Interviewer: The target is a TIGR03643 family protein from Alphaproteobacteria: MPSQSRSLSEAQQSAVVEMALSDHVRFSQIEDQFGLGEKDVKALMRSRLKPGSYRAWRKRVRTFSDRRENYK

The starting binder is an antibody Fv, numbered sequentially along each chain: VH: EVQLVESGGGLVQPGRSLRLSCTASGFTISLNFISWVRQAPGKGLEWVAEIYNKGGKVHTEYAESVKGRFTISRDDSKSIVYLQMNSLRTEDTALYYCTRSYVTILDSPDNFVLAMDVWGKGTTVTVSS VL: DIQMTQSPSSVSASVGDRVTITCRASQSIDIHLNWYQQKPGKAPKLLIYAADNLKSGVPSRFSGSGSGTDFTLTISSLQPEDFASYFCQQSFSLPTTFGGGTKVEME

The predicted pose of the binder on its target:
């Protein structure tokens, strides 16, 4: 493990998860707000969601990416 | 748009005080890692101080060269990070940048790399007799 | 404290040249290494984070490599806008520290 003593706060992690679960929030908005890129948001979601919930979330994200007009 | 704007720099005599401000827009400062980094004329970059949340509390970290003289703080409602600089010395002369860190998660939310992805233009502090 | 030794301190190069800059840490920092570009009168700009990840919007001619103590920034084909100073930074432990910089200038 690195000697890094800092951690992502529970409030920070919860806020990221809440935004990521919203079908109308883009990864770029999360990156702007928290300094986390798409792969880092996915890593956080994988760590915070049960496996089935994670897979369902990933499927929803892919579906909305393929049909951008349907975001609205 | 994510943006940081520093202000409050100036010319002061040794032993005096200044307070720098860093106004943030486009993100929530209490949910991010914010640092002050300085660059003396013709010199490299030196990290000065950092403010972040951990365990529901505000945490601050300081470079040894400024510990006891400088205080980093923030006003979340105004989205401003401050650097109070007391007992200024000529070696504190520098361009002071405010930065926000980009987070790369490695194997867990407690194991990550921080990189400074947003920088202000800086504010100049000159400490001279 | 972890010291970052950067070399060369300057390089003279022409447009189209391949430029390689190295950074060495005084102890292992795993992949906690970032690269920045700084043009005269401007703030630093993040290029590479976590050793080899290209920041969004940074041209693909920039690349990073390394882990542990030895790291390299490469510009595969130098462009006119790449004449600047480059800095590495370790973010493994506080105090986070920067290399002394490498100035890339026109030959």
């Amino acid at each position: 493990m690195p000697s890094q003593s800092r951690s992502l706060s529970e409030a920070q992690q919860s806020a990221v998860v809440e935004m990521a679960l919203s079908d109308h929030v883009r990864f770029s908005q999360i990156e702007d707000q928290f300094g986390l890129g798409e792969k880092d948001v996915k890593a956080l979601m994988r760590s915070r969601l049960k496996p089935g919930s994670y897979r369902a979330w990933r499927k929803r994200v892919r579906t909305f990416s393929d049909r951008r007009e349907n975001y609205k | 748009e994510v943006q940081l704007v520093e202000s409050g720099g100036g010319l002061v005599q040794p032993g005096r005080s200044l307070r720098l401000s860093c106004t943030a827009s486009g993100f929530t400062i209490s949910l991010n890692f914010i640092s002050w980094v300085r660059q003396a004329p013709g010199k490299g970059l030196e990290w000065v101080a950092e403010i972040y949340n951990k365990g529901g509390k505000v945490h601050t970290e300081y470079a040894e060269s400024v510990k006891g003289r400088f205080t980093i703080s923030r006003d979340d409602s105004k989205s401003i990070v401050y650097l109070q600089m007391n007992s200024l010395r000529t070696e504190d002369t520098a361009l002071y940048y405010c930065t926000r860190s980009y987070v790369t998660i490695l194997d867990s939310p407690d194991n990550f790399v921080l990189a400074m992805d947003v920088w202000g233009k800086g504010t100049t502090v000159t400490v001279s007799s | 404290d972890i010291q970052m030794t950067q070399s060369p301190s300057s390089v003279s190069a022409s447009v189209g040249d391949r430029v390689t800059i190295t950074c060495r840490a005084s102890q292992s920092i795993d992949i906690h290494l970032n690269w920045y570009q700084q043009k005269p009168g401007k703030a630093p700009k993040l290029l590479i984070y976590a050793a080899d990840n290209l920041k969004s919007g940074v041209p693909s001619r920039f690349s990073g490599s390394g882990s542990g103590t030895d790291f390299t920034l490469t510009i595969s084909s130098l462009q006119p806008e790449d004449f600047a100073s480059y800095f590495c930074q370790q973010s493994f432990s506080l105090p986070t520290t920067f290399g002394g910089g490498t100035k890339v200038e026109m030959e």

Where is the site?

Designer: It spans the target's N-terminal loop, the helix that follows, and a helix-and-loop stretch from E31 to L44. The starting antibody has no reliably predicted position on it. All structures and outcomes here are computed, not measured, and real binding may differ.

Interviewer: Does heavy-chain G to A at position 26 weaken or strengthen the grip?

Designer: Neither, the predicted grip is essentially unchanged. With this extra methyl group in CDR-H1 the antibody still has no definite placement, and the starting design remains the parent, meaning the best so far.

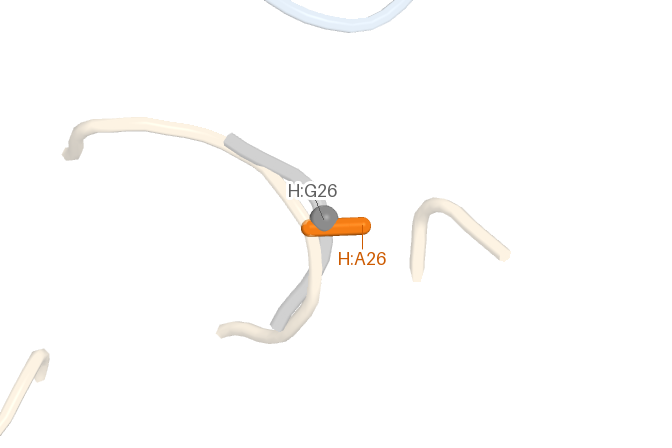
Heavy-chain G to A at position 26, with old in gray and new in orange; target residues, otherwise blue, are too distant to appear. Throughout, dashed lines are the polar contacts of just the one model drawn; the text goes by what most predictions agree on, which may be fewer bonds.

Interviewer: Is binding preserved with heavy-chain T to V at position 104?

Designer: Yes, essentially preserved in the prediction, so the parent stays. Exchanging a hydroxyl for a methyl in CDR-H3 leaves the complex too uncertain to interpret.

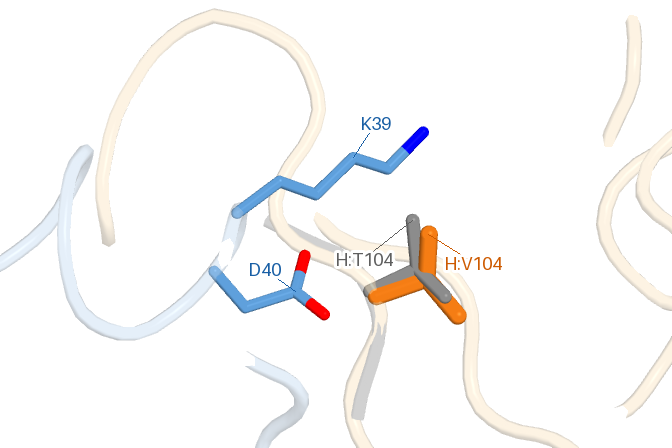
Heavy-chain T to V at position 104, with target K39 and D40.

Interviewer: Is heavy-chain S to Y at position 101 going to make binding worse?

Designer: No, predicted binding is better, and this becomes the parent. The antibody now has a definite placement, with the CDR-H3 tyrosine grazing target R6 and G35. Such light contacts hardly explain the gain.

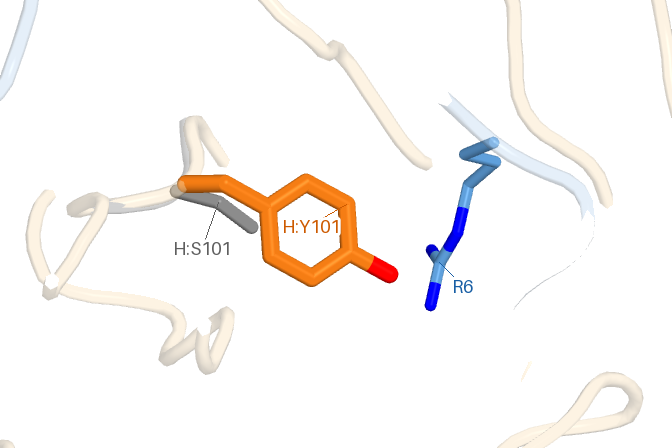
Heavy-chain S to Y at position 101, with target R6.

Interviewer: What happens to recognition with heavy-chain R to Y at position 100, light-chain N to V at position 53 and light-chain S to A at position 91?

Designer: Predicted recognition suffers badly, so all are dropped. In the parent, heavy-chain R100 hydrogen-bonds to the backbone of target D32, while light-chain N53 and S91 only brush target K39 and R6, respectively. The variant cannot be placed reliably. Losing the arginine's bond may matter, but this trial isolates no replacement.

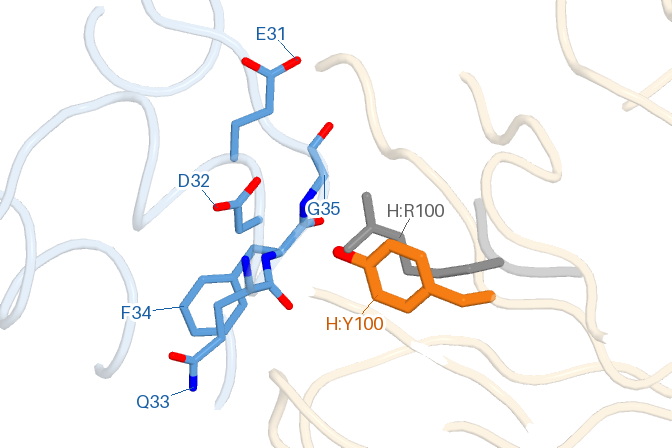
Heavy-chain R to Y at position 100, with target E31 through G35.

Interviewer: How would light-chain L to Y at position 94 change the interaction?

Designer: It is predicted to weaken it greatly, and the parent stays. The CDR-L3 leucine rests against target R6, whereas with tyrosine no clear binding arrangement emerges. The larger ring may fit poorly in these surroundings.

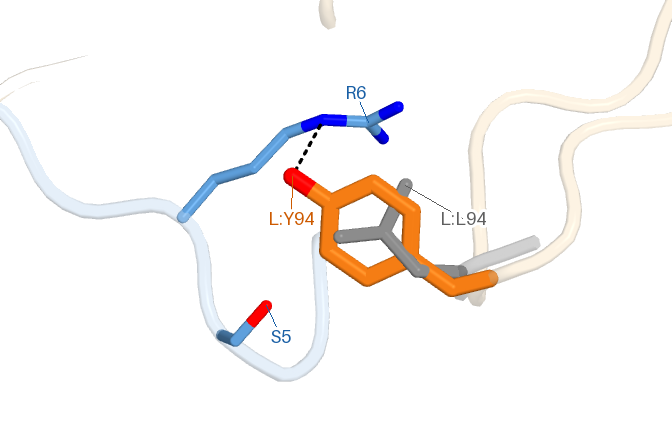
Light-chain L to Y at position 94, with target S5 and R6.

Interviewer: Does light-chain F to V at position 92 damage binding?

Designer: It doesn't; predicted binding improves greatly, giving a new parent. The phenylalanine only skims target M1, S3 and Q4. Valine packs against target P2 and S3, and its backbone hydrogen-bonds with S5, suggesting that a smaller side chain lets CDR-L3 approach more closely.

The heavy chain adjusts too. Its Y101 gains a hydrogen bond to target R6, its F112 packs against that arginine, and its L114 meets target Q4. Hydrogen bonds from heavy-chain K54 to target S5 and from heavy-chain F112 to target Q4 disappear.

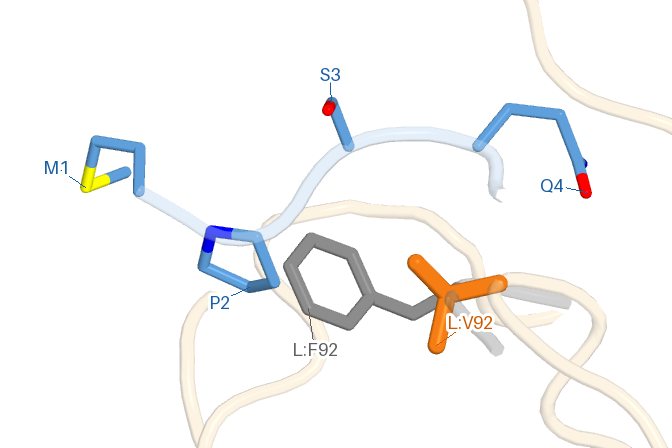
Light-chain F to V at position 92, with target M1 through Q4.

Interviewer: On this parent, does light-chain L to Y at position 94 weaken or strengthen the grip?

Designer: It sharply weakens the predicted grip, so leucine stays. Tyrosine keeps the packing against target R6 and adds a hydrogen bond to it. However, heavy-chain E50 and Y52 lose their packing on that arginine, and heavy-chain L114 leaves target Q4. The new bond seems to come at its neighbours' expense.

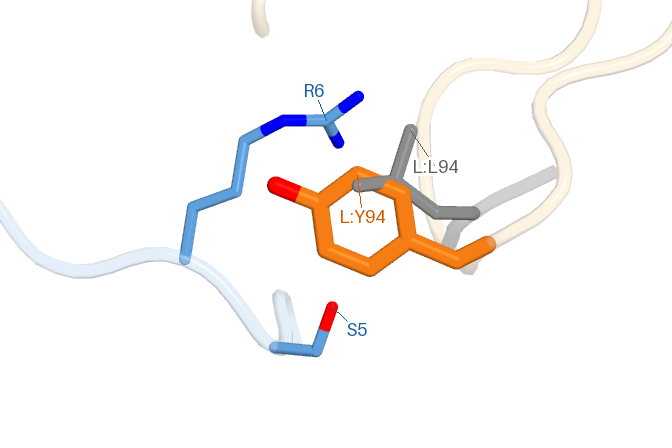
Light-chain L to Y at position 94, with target S5 and R6.

Interviewer: Is binding preserved with heavy-chain N to F at position 32, E to Y at position 50 and T to D at position 104?

Designer: No, predicted binding is much reduced, and the parent stands. There, heavy-chain N32 hydrogen-bonds to the backbone of target Q33, heavy-chain E50 packs and forms a salt bridge with target R6, and heavy-chain T104 grazes target D40. The variant has no dependable placement. Lost polar bonds or repulsion between aspartates could contribute, but their effects cannot be separated.

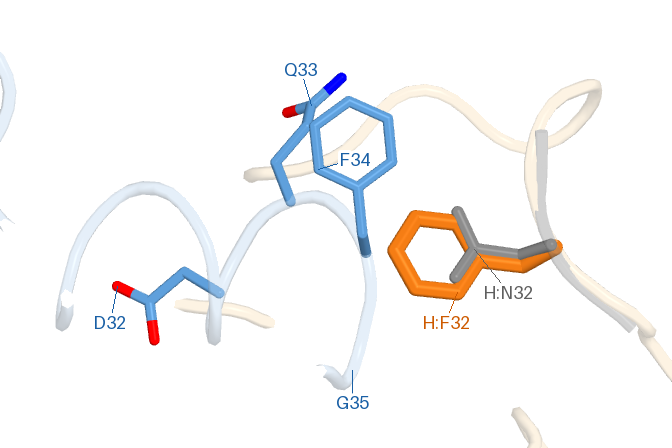
Heavy-chain N to F at position 32, laid onto the parent's pose, with target D32 through G35.

Interviewer: Is light-chain V to Y at position 92 going to make binding worse?

Designer: Yes, worse in the prediction, so valine stays. Tyrosine touches target P2 and hydrogen-bonds to the M1 backbone, but gives up the bonds with S5. Light-chain S28 and D30 also lose target P2, although heavy-chain K54 regains its bond to target S5. Like phenylalanine, tyrosine may be too bulky for close backbone pairing.

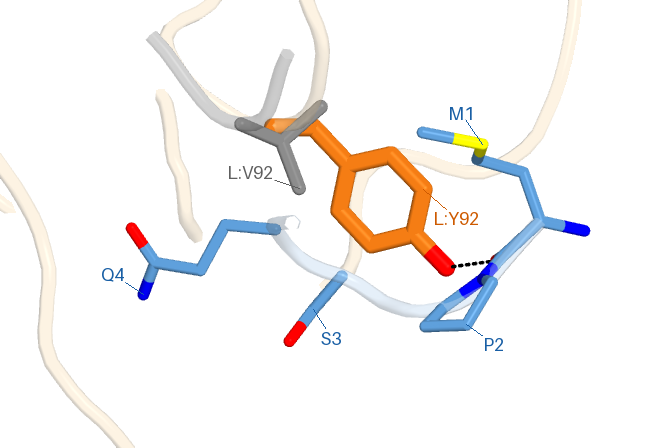
Light-chain V to Y at position 92, with target M1 through Q4.

Interviewer: How does recognition respond to heavy-chain Y to A at position 101, heavy-chain F to I at position 112 and light-chain L to Y at position 94?

Designer: Predicted recognition improves, and all three enter the parent. Alanine loses the tyrosine's hydrogen bond to target R6 and lightly touches F34 and G35. Where phenylalanine packs against target Q4, R6, S7 and L8, isoleucine keeps R6 and S7 and adds a backbone-to-backbone bond with R6. Light-chain Y94 lies against that arginine, as leucine does.

Elsewhere, heavy-chain G26, R100 and P109 gain hydrogen bonds to target Q33, E31 and L8, respectively. Heavy-chain T28 loses target Q33, and heavy-chain F33 loses target R6 and L8. Perhaps the smaller heavy-chain residues make room for a tyrosine that is costly alone, but no single replacement can take the credit.

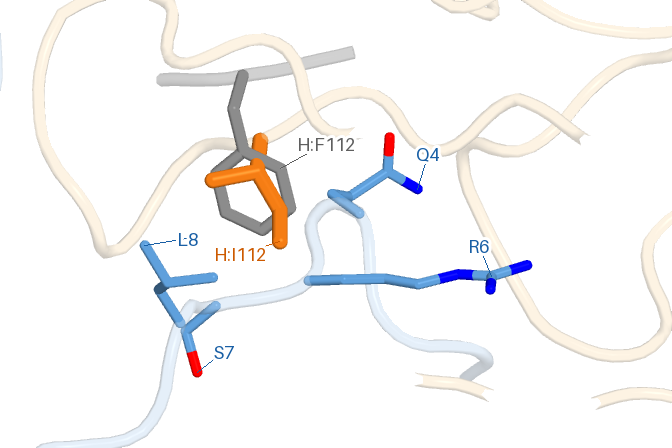
Heavy-chain F to I at position 112, with target Q4, R6, S7 and L8.

Interviewer: How would heavy-chain L to I at position 114 change the interaction?

Designer: It likely wouldn't, by the prediction, and the parent stays. Both isomers pack against target R6, so the branching seems unimportant.

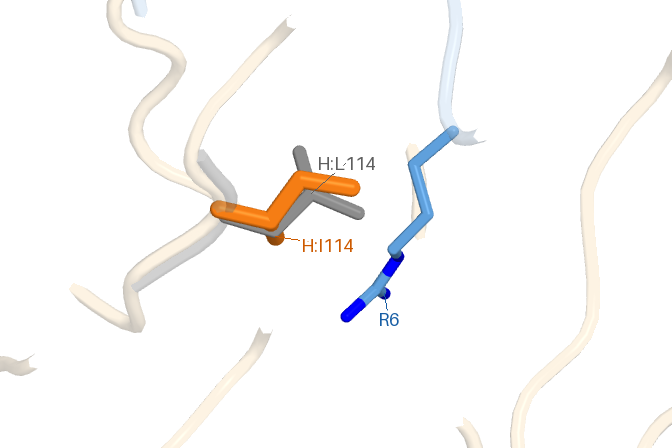
Heavy-chain L to I at position 114, with target R6.

Interviewer: Is binding damaged by heavy-chain V to L at position 113, light-chain H to Y at position 32 and light-chain S to A at position 91?

Designer: It isn't; predicted binding is stable, though none is carried forward. Neither residue at heavy-chain 113 contacts the target steadily. Light-chain Y32 reaches target P2, where histidine has no lasting contact, and light-chain A91 keeps serine's backbone bond to target R6. Heavy-chain E50 loses its salt bridge with that arginine, so gain and loss may cancel.

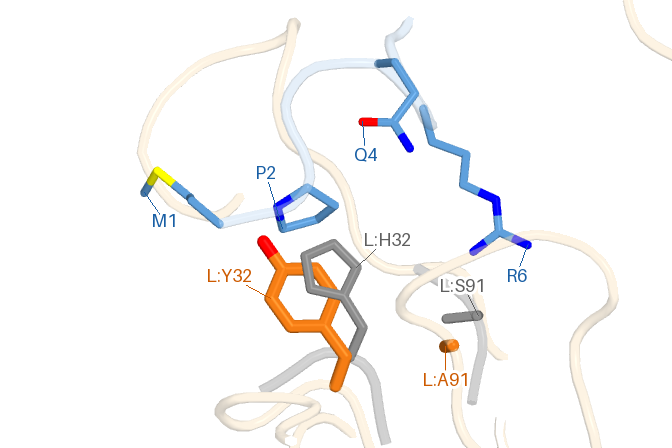
Light-chain S to A at position 91 and H to Y at position 32, with target M1, P2, Q4 and R6.

Interviewer: Does heavy-chain N to Y at position 32 weaken or strengthen the grip?

Designer: It weakens the predicted grip severely, so asparagine stays. Its hydrogen bond to the backbone of target Q33 gives way to a complex with no settled arrangement. A small polar side chain probably suits this spot better than a ring, consistent with the trial that includes phenylalanine here.

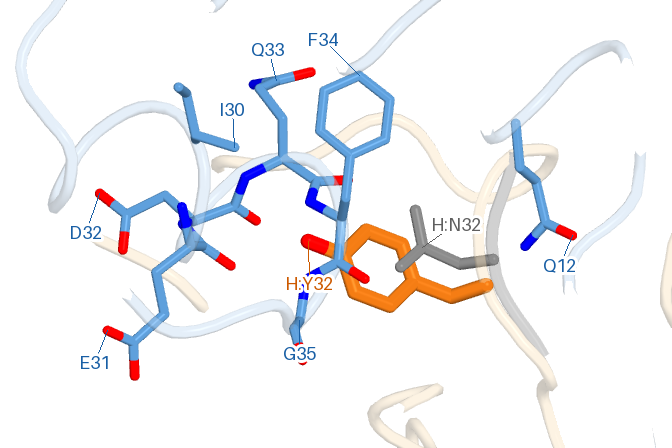
Heavy-chain N to Y at position 32, laid onto the parent's pose, with target Q12 and I30 through G35.

Interviewer: Is binding preserved with light-chain Y to W at position 94?

Designer: Yes, predicted binding is essentially preserved, and the parent keeps tyrosine. Either ring packs against target R6, although with tryptophan light-chain S91 loses its backbone bond to that residue. This parent apparently accommodates a large aromatic here.

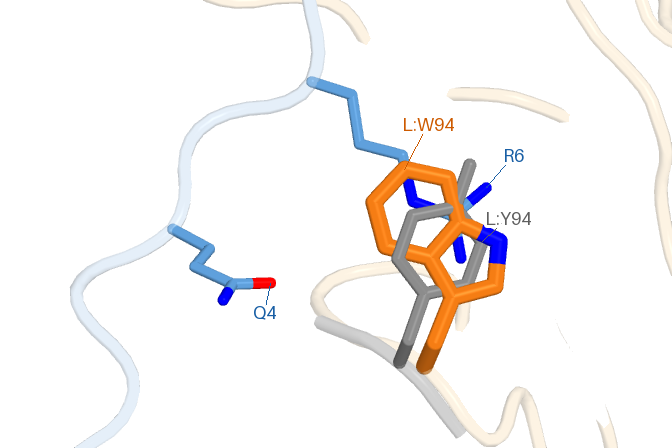
Light-chain Y to W at position 94, with target Q4 and R6.

Interviewer: Is light-chain Q to L at position 27 going to make binding worse?

Designer: No, it is expected to bind about equally, so the parent stays. Neither side chain at this CDR-L1 position makes a persistent target contact.

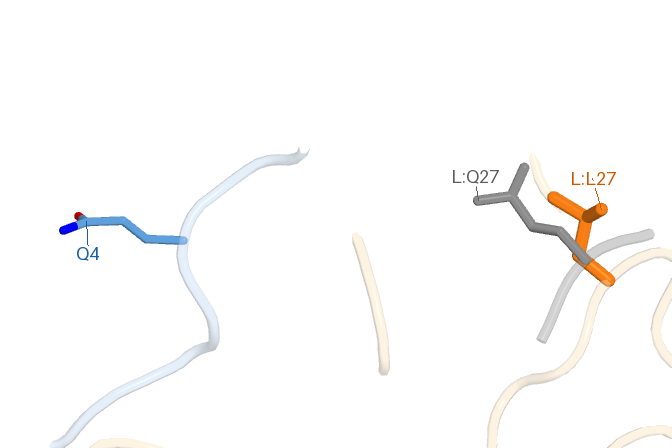
Light-chain Q to L at position 27, with target Q4.

Interviewer: Which design is best overall?

Designer: The one with heavy-chain A101 and I112 and light-chain V92 and Y94, which has a confidently modelled interface and far better predicted binding than the start: VH: EVQLVESGGGLVQPGRSLRLSCTASGFTISLNFISWVRQAPGKGLEWVAEIYNKGGKVHTEYAESVKGRFTISRDDSKSIVYLQMNSLRTEDTALYYCTRAYVTILDSPDNIVLAMDVWGKGTTVTVSS VL: DIQMTQSPSSVSASVGDRVTITCRASQSIDIHLNWYQQKPGKAPKLLIYAADNLKSGVPSRFSGSGSGTDFTLTISSLQPEDFASYFCQQSVSYPTTFGGGTKVEME

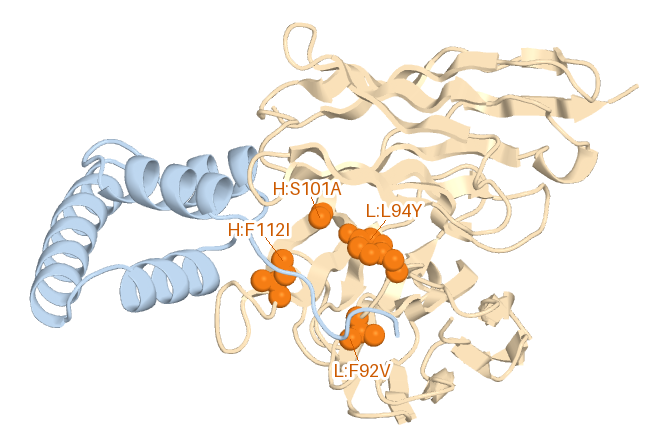
The final complex, with the target pale blue, the binder pale orange and side chains that differ from the start as orange spheres.

Interviewer: What does this target want from a binder?

Designer: The predictions favor surrounding target R6 with an acidic side chain at heavy-chain 50, aliphatic packing at heavy-chain 112 and 114, and backbone bonds from heavy-chain 112 and light-chain 91. Along target E31 to Q33, they favor hydrogen-bond donors, as in heavy-chain N32 and R100. Hydrophobic heavy-chain L31, V103 and I105 add packing against target residues including L8, F34 and L36.

They also favor compact valine at light-chain 92, though it is not among the final complex's main contacts. They disfavor aromatic rings there and at heavy-chain 32. At light-chain 94, a ring is tolerated only in the designs that also carry the smaller heavy-chain A101 and I112, so the residues around target R6 are best chosen together.